# Editing a minibinder against a YybH family protein

The target is a YybH family protein.

Target sequence: MSNEPTDQSRKLLDRPTAQQSPTNEQAVTQIEERFVTLETGFNQNDPTMLDRLFTADAVVVVPDGTVVRGWEEIYAYHTARLESPANNWHTNYSIPIIMFPNEDIAVVHTRQTTTTPERTFTNHGTSVMIETDDEWWICAMQNTNVVDRSPEDGRGDPG

Starting binder: HSRADRESRLRRIRRAERIVERIIRNLERQLAAAAAARYNNDDDDASSSDGDDDIRDYLADMERTLAGLRQRRQQLQRQQ

A model of the two together, with the target as the first chain:
Amino acid sequence: MSNEPTDQSRKLLDRPTAQQSPTNEQAVTQIEERFVTLETGFNQNDPTMLDRLFTADAVVVVPDGTVVRGWEEIYAYHTARLESPANNWHTNYSIPIIMFPNEDIAVVHTRQTTTTPERTFTNHGTSVMIETDDEWWICAMQNTNVVDRSPEDGRGDPG
Amino acid sequence: HSRADRESRLRRIRRAERIVERIIRNLERQLAAAAAARYNNDDDDASSSDGDDDIRDYLADMERTLAGLRQRRQQLQRQQ
């Protein structure tokens, strides 16, 4: 069965795709490991580990819409969140989509699920990452809480 | 405790206070907008709704965070 262009394929060729470089399995593994590092930093209340892999000029948009610009602002905010006496949240990431617009650039879709003793809540996120010197860094991250009309699902900003 | 270390921690705390205060203001605006939308629509409940409760929970968490920041700043300033 050939993958020769059809009428539907010609329409797709008129619209470019974000996936401009082949998926690199080693890069996928490294990106997944970076999100494990994020979740470990959050879960151990370690803002240095949590923020280790944000670029100096990174931008984070938190679920209320506030824009936090630059690593020092991000680190200050996360340090405050993780030092809160009531922080008993545990979080986990999954990564359903990674696209490579360039071999050194990834657009990462995440699903972050956070559990407290009382509730579980989820956000969907988009992060832009760059590879430099064999490390993948987050330069932009935006998180949106999943709005659910059930009281069992909620919202929060785990980081 | 070095003086440079204490000053660095104080700067970080003040940065965090400003960010958390912005978040609180945004959440307060969201609650006000939700209340205005219910007044203009024939919604079934003028009291709090479940969506507002999620915003109130986030607001309460941010208010606790801000209180902790202010307490820690005061403690560090008393060490001078």

All structures and outcomes here are model predictions, and none has been checked by experiment.

## Step 1

The starting binder, our first baseline, receives p.Val20Ser, p.Gln30Phe, p.Ile55Val and p.Met62Ala. Its Val20 rests on target Tyr77, Gln30 hydrogen-bonds to the backbone of target Asp64, and Met62 lies against target Arg81. Ile55 has no consistent contact.

One would expect this variant to bind far more weakly, so the baseline stays. The model cannot place it reliably. Shrinking two packing residues while removing a hydrogen bond may cost too much at once.

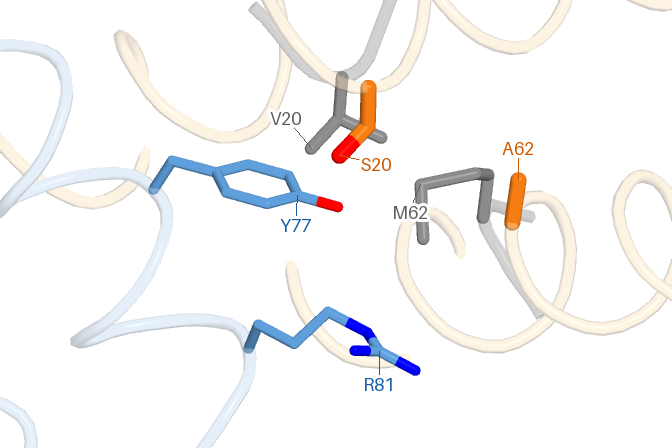
Edits p.Val20Ser and p.Met62Ala near target Tyr77 and Arg81, with old side chains gray, new ones orange and target residues blue. Here and below, any dashes link polar atoms that lie close in one sampled model; the text follows the consensus of the predictions, so the two can differ.

## Step 2

The edits p.Arg15Ile, p.Asp54Leu, p.Asp57Phe and p.Asp61Val replace charges with hydrophobic side chains. Binder Arg15 forms salt bridges with target Glu72 and Glu73 and touches Ala76. Binder Asp54 and Asp57 pair with target Arg119, and binder Asp61 with target Arg81.

With these edits, predicted binding improves, and all four enter the baseline. Ile15 keeps the same neighbors. Leu54 packs against target Arg119, Phe121 and Asn145, Phe57 against target Trp89, Thr116, Glu118 and Arg119, and Val61 against target Trp89. Binder Arg11 picks up target Glu72, while binder Tyr58 loses its hydrogen bond to target Asp64. Covering an aromatic patch probably pays more than exposed salt bridges, which compete with water, though no edit is isolated.

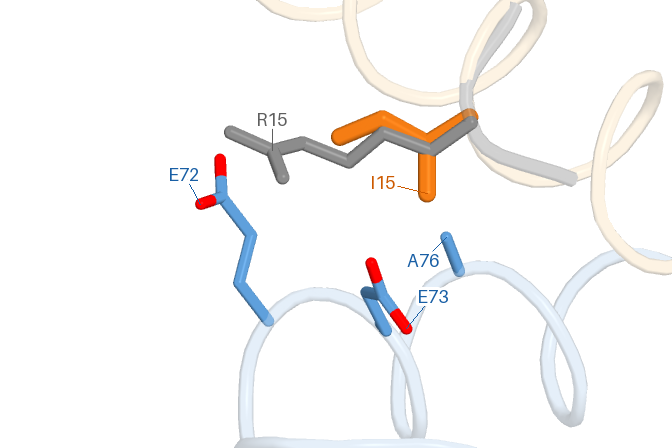
Edit p.Arg15Ile beside target Glu72, Glu73 and Ala76.

## Step 3

This step combines p.Arg22Leu, p.Val61Ile, p.Leu69Lys and p.Arg72His. Binder Arg22 lies on target Thr66 and hydrogen-bonds to the Val67 backbone. Binder Val61, Leu69 and Arg72 meet target Trp89, Ala80 and Glu83, respectively, the last through a salt bridge.

The computed call is unfavorable, and the edits are dropped. Ile61 and Lys69 keep their packing, and Lys69 takes over the salt bridge as His72 disengages. Leu22 only grazes target Thr66 and cannot replace arginine's hydrogen bond, a plausible source of the loss.

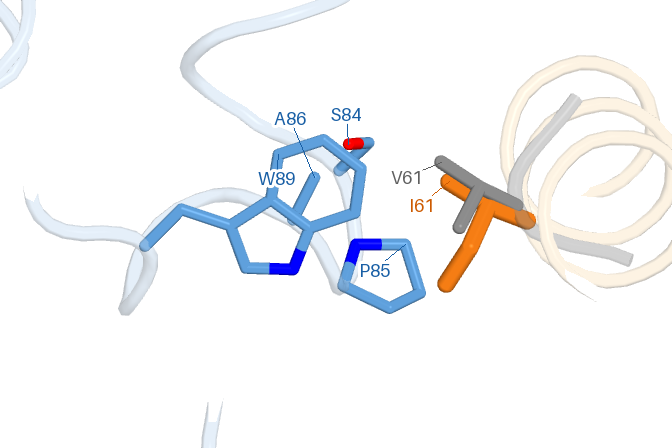
Edit p.Val61Ile near target Ser84, Pro85, Ala86 and Trp89.

## Step 4

The edits are p.Ile23Leu and p.Phe57Asn. Binder Ile23 sits among target Val62, Asp64, Thr66 and Tyr77, while binder Phe57 spans target Trp89, Thr116, Glu118 and Arg119.

As a result, predicted affinity falls sharply, and neither edit is kept. Leu23 retains its neighbors, but Asn57 makes no lasting contact, and binder Leu54 slips off target Arg119. Losing the ring's broad surface is the likelier cause, although leucine's shape may also matter.

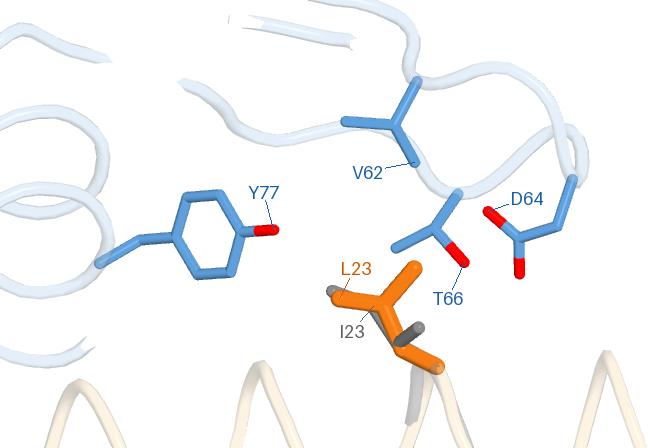
Edit p.Ile23Leu among target Val62, Asp64, Thr66 and Tyr77.

## Step 5

Here p.Ile15Ala accompanies p.Ile19Lys. Binder Ile15 covers target Glu72, Glu73 and Ala76, and binder Ile19, a helical turn away, covers target Val68, Glu73 and Tyr77.

Scored against the target, the variant shows a large predicted loss in affinity and is discarded. No trustworthy binding arrangement emerges. Alanine offers less surface, and lysine probably brings a charge into a partly nonpolar site.

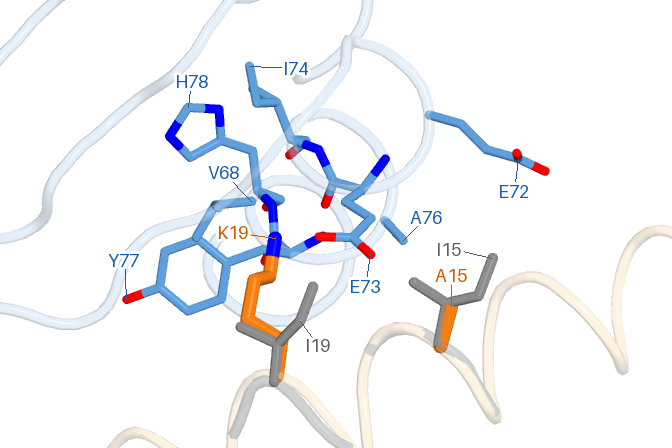
Edits p.Ile19Lys and p.Ile15Ala, laid onto the baseline's pose, near target Val68, Glu72, Glu73, Ala76 and Tyr77.

## Step 6

This step makes p.Ile19Leu, p.Asp50Ala, p.Phe57Pro and p.Thr65Val. Binder Ile19 and Phe57 occupy the patches around target Tyr77 and Trp89, respectively. Binder Asp50 skims target Arg119 and Val147 through Arg149, and binder Thr65 rests on target Ala80.

Engineered into the baseline, the edits greatly loosen modelled binding and are dropped. Leu19 loses target Tyr77, and Pro57 keeps only target Arg119. Ala50 stays marginal, while Val65 adds target Arg81. Proline both removes the aromatic ring and tends to disrupt helices, making it a leading suspect.

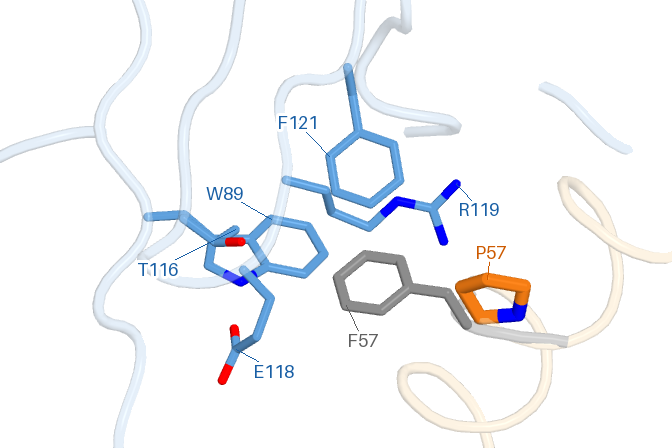
Edit p.Phe57Pro near target Trp89, Thr116, Glu118, Arg119 and Phe121.

## Step 7

The edits are p.Arg11Lys and p.Asn26Leu. Binder Arg11 pairs with target Glu72, and binder Asn26 hydrogen-bonds to target Asp64 and Thr66.

One would expect the variant to bind much more weakly, leaving the baseline unchanged. Lys11 preserves the salt bridge. Leu26 lies against target Asp64 and Gly65 but forms neither hydrogen bond, suggesting that this polar turn needs a polar partner.

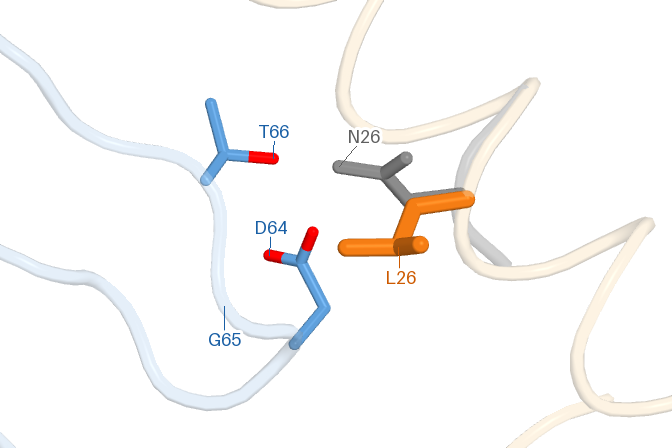
Edit p.Asn26Leu beside target Asp64, Gly65 and Thr66.

## Step 8

This step pairs p.Ile15Tyr with p.Leu27Gln. Binder Ile15 packs against target Glu72, Glu73 and Ala76, and binder Leu27 against target Asp64.

With these edits, predicted binding weakens, and neither is kept. Both new side chains only brush their partners, and binder Arg11 loses its salt bridge to target Glu72. A rigid ring may fit this helix surface poorly, though glutamine's looser contact could contribute too.

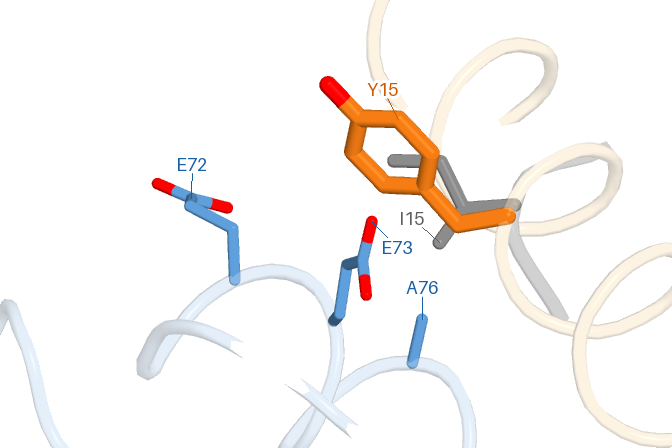
Edit p.Ile15Tyr beside target Glu72, Glu73 and Ala76.

## Step 9

The edits are p.Ile15Lys, p.Ile19Val, p.Gln30Asn and p.Tyr58Phe. Binder Ile15 and Ile19 line the target helix bearing Glu73, and binder Gln30 bonds to the target Asp64 backbone. Binder Tyr58 hydrogen-bonds to target Tyr77 and touches Trp89.

The computed call is neutral, so the baseline stands. Lys15 keeps its packing and replaces binder Arg11 as the partner of target Glu72. Val19 loses target Val68, Asn30 keeps the backbone bond, and Phe58 gives up its hydrogen bond but adds target Phe121. Binder Arg22 and Met62 also gain target Glu73 and Tyr77, respectively. Gains and losses may simply balance.

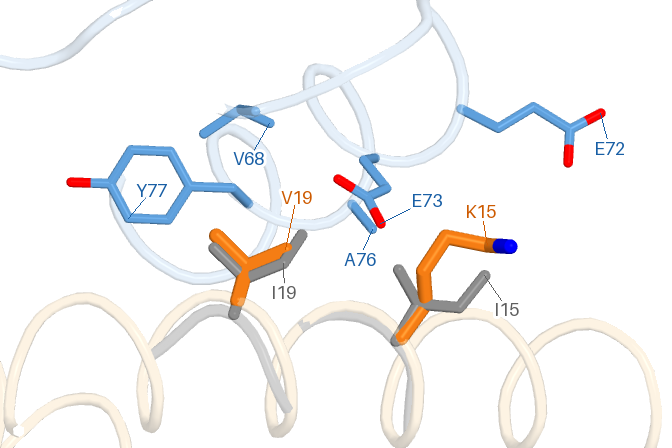
Edits p.Ile15Lys and p.Ile19Val near target Val68, Glu72, Glu73, Ala76 and Tyr77.

## Step 10

Here p.Asp50Asn joins p.Leu54Phe. Binder Asp50 skims the target around Val147, while binder Leu54 packs against target Arg119, Phe121 and Asn145.

As a result, predicted affinity roughly holds, and the baseline is retained. Asn50 remains peripheral, and Phe54 meets the same residues as leucine. The site seems to accept a larger hydrophobic group without rewarding it.

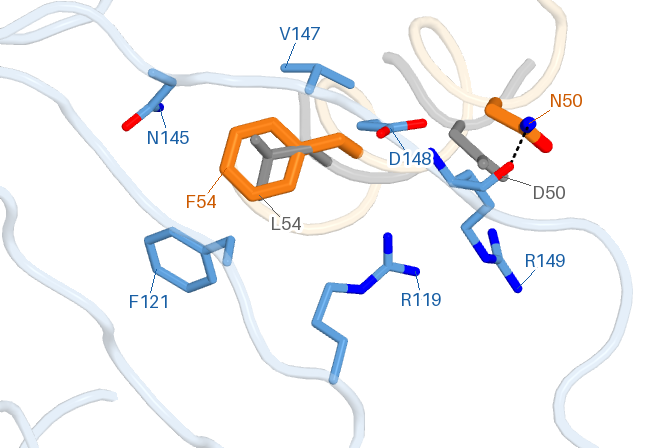
Edits p.Leu54Phe and p.Asp50Asn near target Arg119, Phe121, Asn145 and Val147.

## Step 11

This step makes p.Arg12His, p.Ile23Phe, p.Arg64Ile and p.Arg72Ala. Binder Arg12 lies on target Tyr75 and Ala76, binder Ile23 nestles by target Val62 and Thr66, and binder Arg72 pairs with target Glu83. Binder Arg64 has no regular partner.

Scored against the target, the variant shows a steep predicted loss and is discarded. His12 gains a hydrogen bond to target Glu72, Ile64 reaches target Pro85, and Ala72 forfeits the salt bridge. Phe23 loses target Thr66, and nearby binder Asn26 loses its bond to target Asp64, hinting that the ring disturbs a close fit.

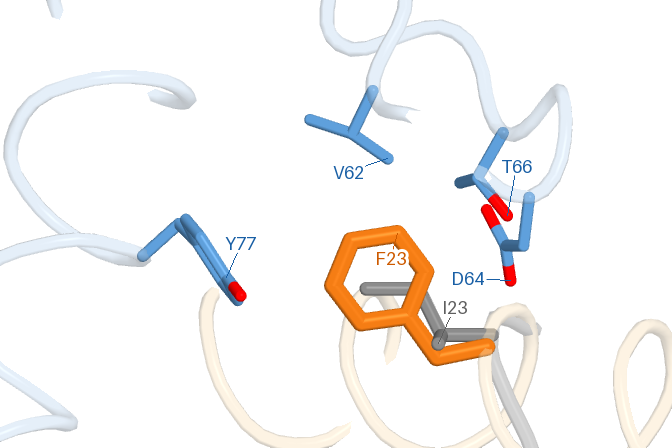
Edit p.Ile23Phe among target Val62, Asp64, Thr66 and Tyr77.

## Step 12

The edits are p.Arg12Thr, p.Ile19His, p.Gly51Tyr and p.Met62Phe. Binder Arg12 contacts target Tyr75 and Ala76, and binder Ile19 target Val68, Glu73 and Tyr77. Binder Gly51 grazes target Val147, and binder Met62 rests on target Arg81.

Engineered into the baseline, the edits loosen modelled binding and are dropped. Thr12 adds target Thr79, His19 hydrogen-bonds to target Glu73, and Tyr51 settles on target Val147. However, Phe62 leaves target Arg81, and binder Leu54 loses target Arg119 and Phe121. The lost packing may outweigh the additions.

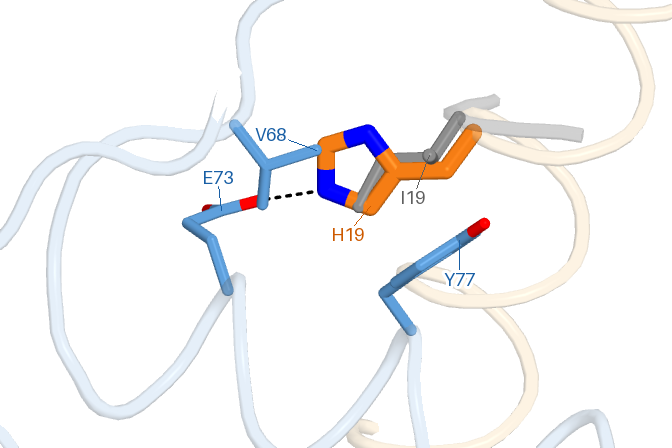
Edit p.Ile19His beside target Val68, Glu73 and Tyr77.

## Step 13

This step pairs p.Leu54Ile with p.Val61Ala. Binder Leu54 packs against target Arg119, Phe121 and Asn145, and binder Val61 against target Trp89.

One would expect the variant to bind about as tightly, and the baseline stays. Ala61 still reaches target Trp89, but Ile54 makes only glancing contacts and misses target Phe121. The contacts do not explain why this costs so little.

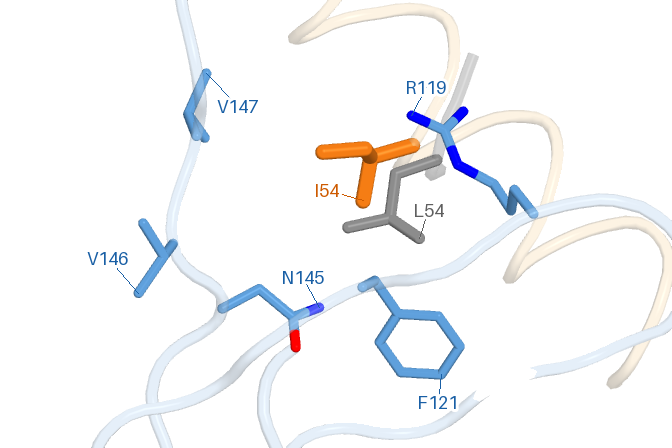
Edit p.Leu54Ile near target Arg119, Phe121, Asn145, Val146 and Val147.

## Step 14

The edits are p.Ala16Gly and p.Gly68Trp. Binder Ala16 rests on target Ala76, while binder Gly68 has no consistent contact.

With these edits, predicted binding improves, and both enter the baseline. Trp68 spreads across target Glu83, Ser84 and Pro85. Gly16 only brushes target Ala76, and binder Arg12 adds target Thr79. The indole's broad new contact probably drives the gain, though glycine may also let the helix settle differently.

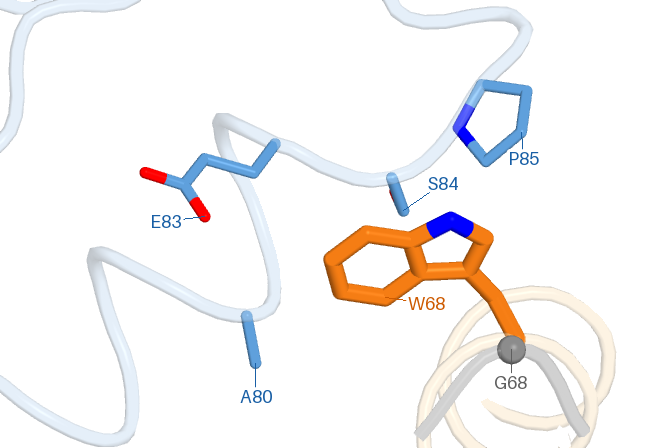
Edit p.Gly68Trp near target Ala80, Glu83, Ser84 and Pro85.

## Step 15

Here p.Tyr58His accompanies p.Thr65Ile. In this baseline, binder Tyr58 only skims target Pro63, and binder Thr65 lies on target Ala80.

The computed call is neutral, so neither edit is carried forward. His58 meets target Phe121, and Ile65 adds target Arg81 as binder Met62 loses it. This looks like an exchange of contacts with little net benefit.

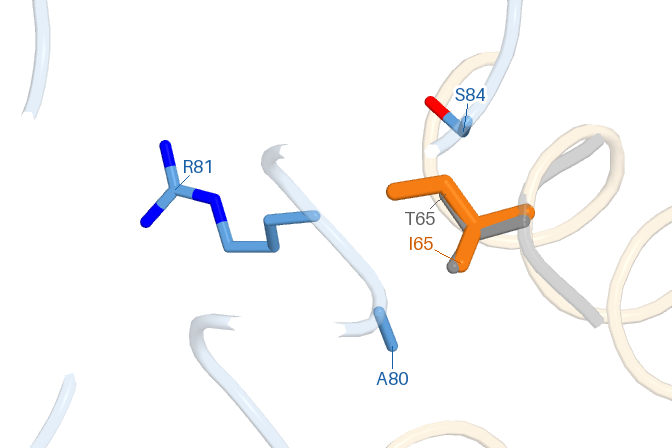
Edit p.Thr65Ile beside target Ala80, Arg81 and Ser84.

## Step 16

This step makes p.Ile19Asp, p.Arg22Gly, p.Leu54Asp and p.Arg72Gly. Binder Ile19 covers target Val68, Glu73 and Tyr77, binder Arg22 holds target Thr66 and the Val67 backbone, and binder Leu54 packs around target Phe121. Binder Arg72 now lacks a steady partner.

As a result, predicted affinity drops steeply, and the edits are discarded. Asp19 sits close to the like charge of target Glu73, neither glycine engages, and Asp54 trades packing for a salt bridge with target Arg119. Binder Val20, Ile23 and Asn26 each lose a contact too. Repulsion and lost packing probably unsettle the first helix together.

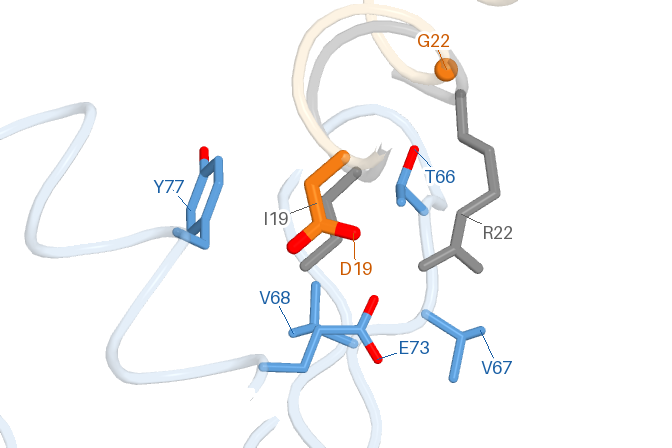
Edits p.Ile19Asp and p.Arg22Gly near target Thr66, Val67, Val68, Glu73 and Tyr77.

## Step 17

The edits are p.Gly16Val, p.Arg22His, p.Ile23Tyr and p.Met62Ile. Binder Gly16 brushes target Ala76, and binder Arg22 bonds to the target Val67 backbone. Binder Ile23 fits among target Val62, Asp64, Thr66 and Tyr77, and binder Met62 rests on target Arg81.

Scored against the target, the variant shows a large predicted loss, and the baseline stays. Val16 packs against target Ala76, Tyr77 and Ala80, but His22 lacks the backbone bond, Tyr23 loses target Thr66 and Tyr77, and Ile62 leaves target Arg81. Added bulk at binder positions 16 and 23 may push the first helix out of place.

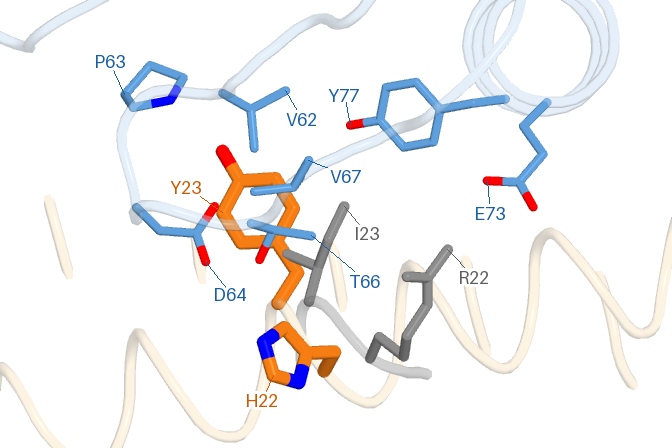
Edits p.Ile23Tyr and p.Arg22His near target Val62, Asp64, Thr66, Val67 and Tyr77.

## The best design and what the target favors

The best design comes from step 14 and carries p.Arg15Ile, p.Ala16Gly, p.Asp54Leu, p.Asp57Phe, p.Asp61Val and p.Gly68Trp. Its interface is modelled with confidence, and it is predicted to bind better than the starting binder.

Final binder: HSRADRESRLRRIRIGERIVERIIRNLERQLAAAAAARYNNDDDDASSSDGDDLIRFYLAVMERTLAWLRQRRQQLQRQQ

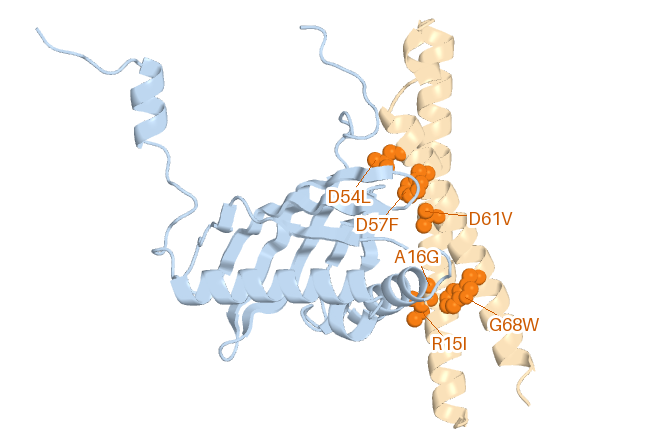
The final complex, with the target pale blue, the binder pale orange and side chains that differ from the start as orange spheres.

Because edits came in groups, preferences at single positions are inferences. On the binder's first helix, the predictions favor compact hydrophobic residues at 19, 20 and 23 around target Tyr77, isoleucine or lysine at 15, and a small residue at 16. They also favor the hydrogen bonds of binder Arg22, Asn26 and Gln30 to the target stretch from Asp64 to Val67.

On the third helix, they favor an aromatic ring at 57 against target Trp89, leucine or a similar hydrophobic residue at 54, a small nonpolar one at 61, Met62 by target Arg81, and tryptophan at 68 over target Glu83 to Pro85. Binder positions 50, 58 and 65 appear more forgiving.

The predictions argue against a charge at binder position 19, aromatic rings at 15 or 23, losing the ring at 57, and giving up the hydrogen bonds at 22 or 26.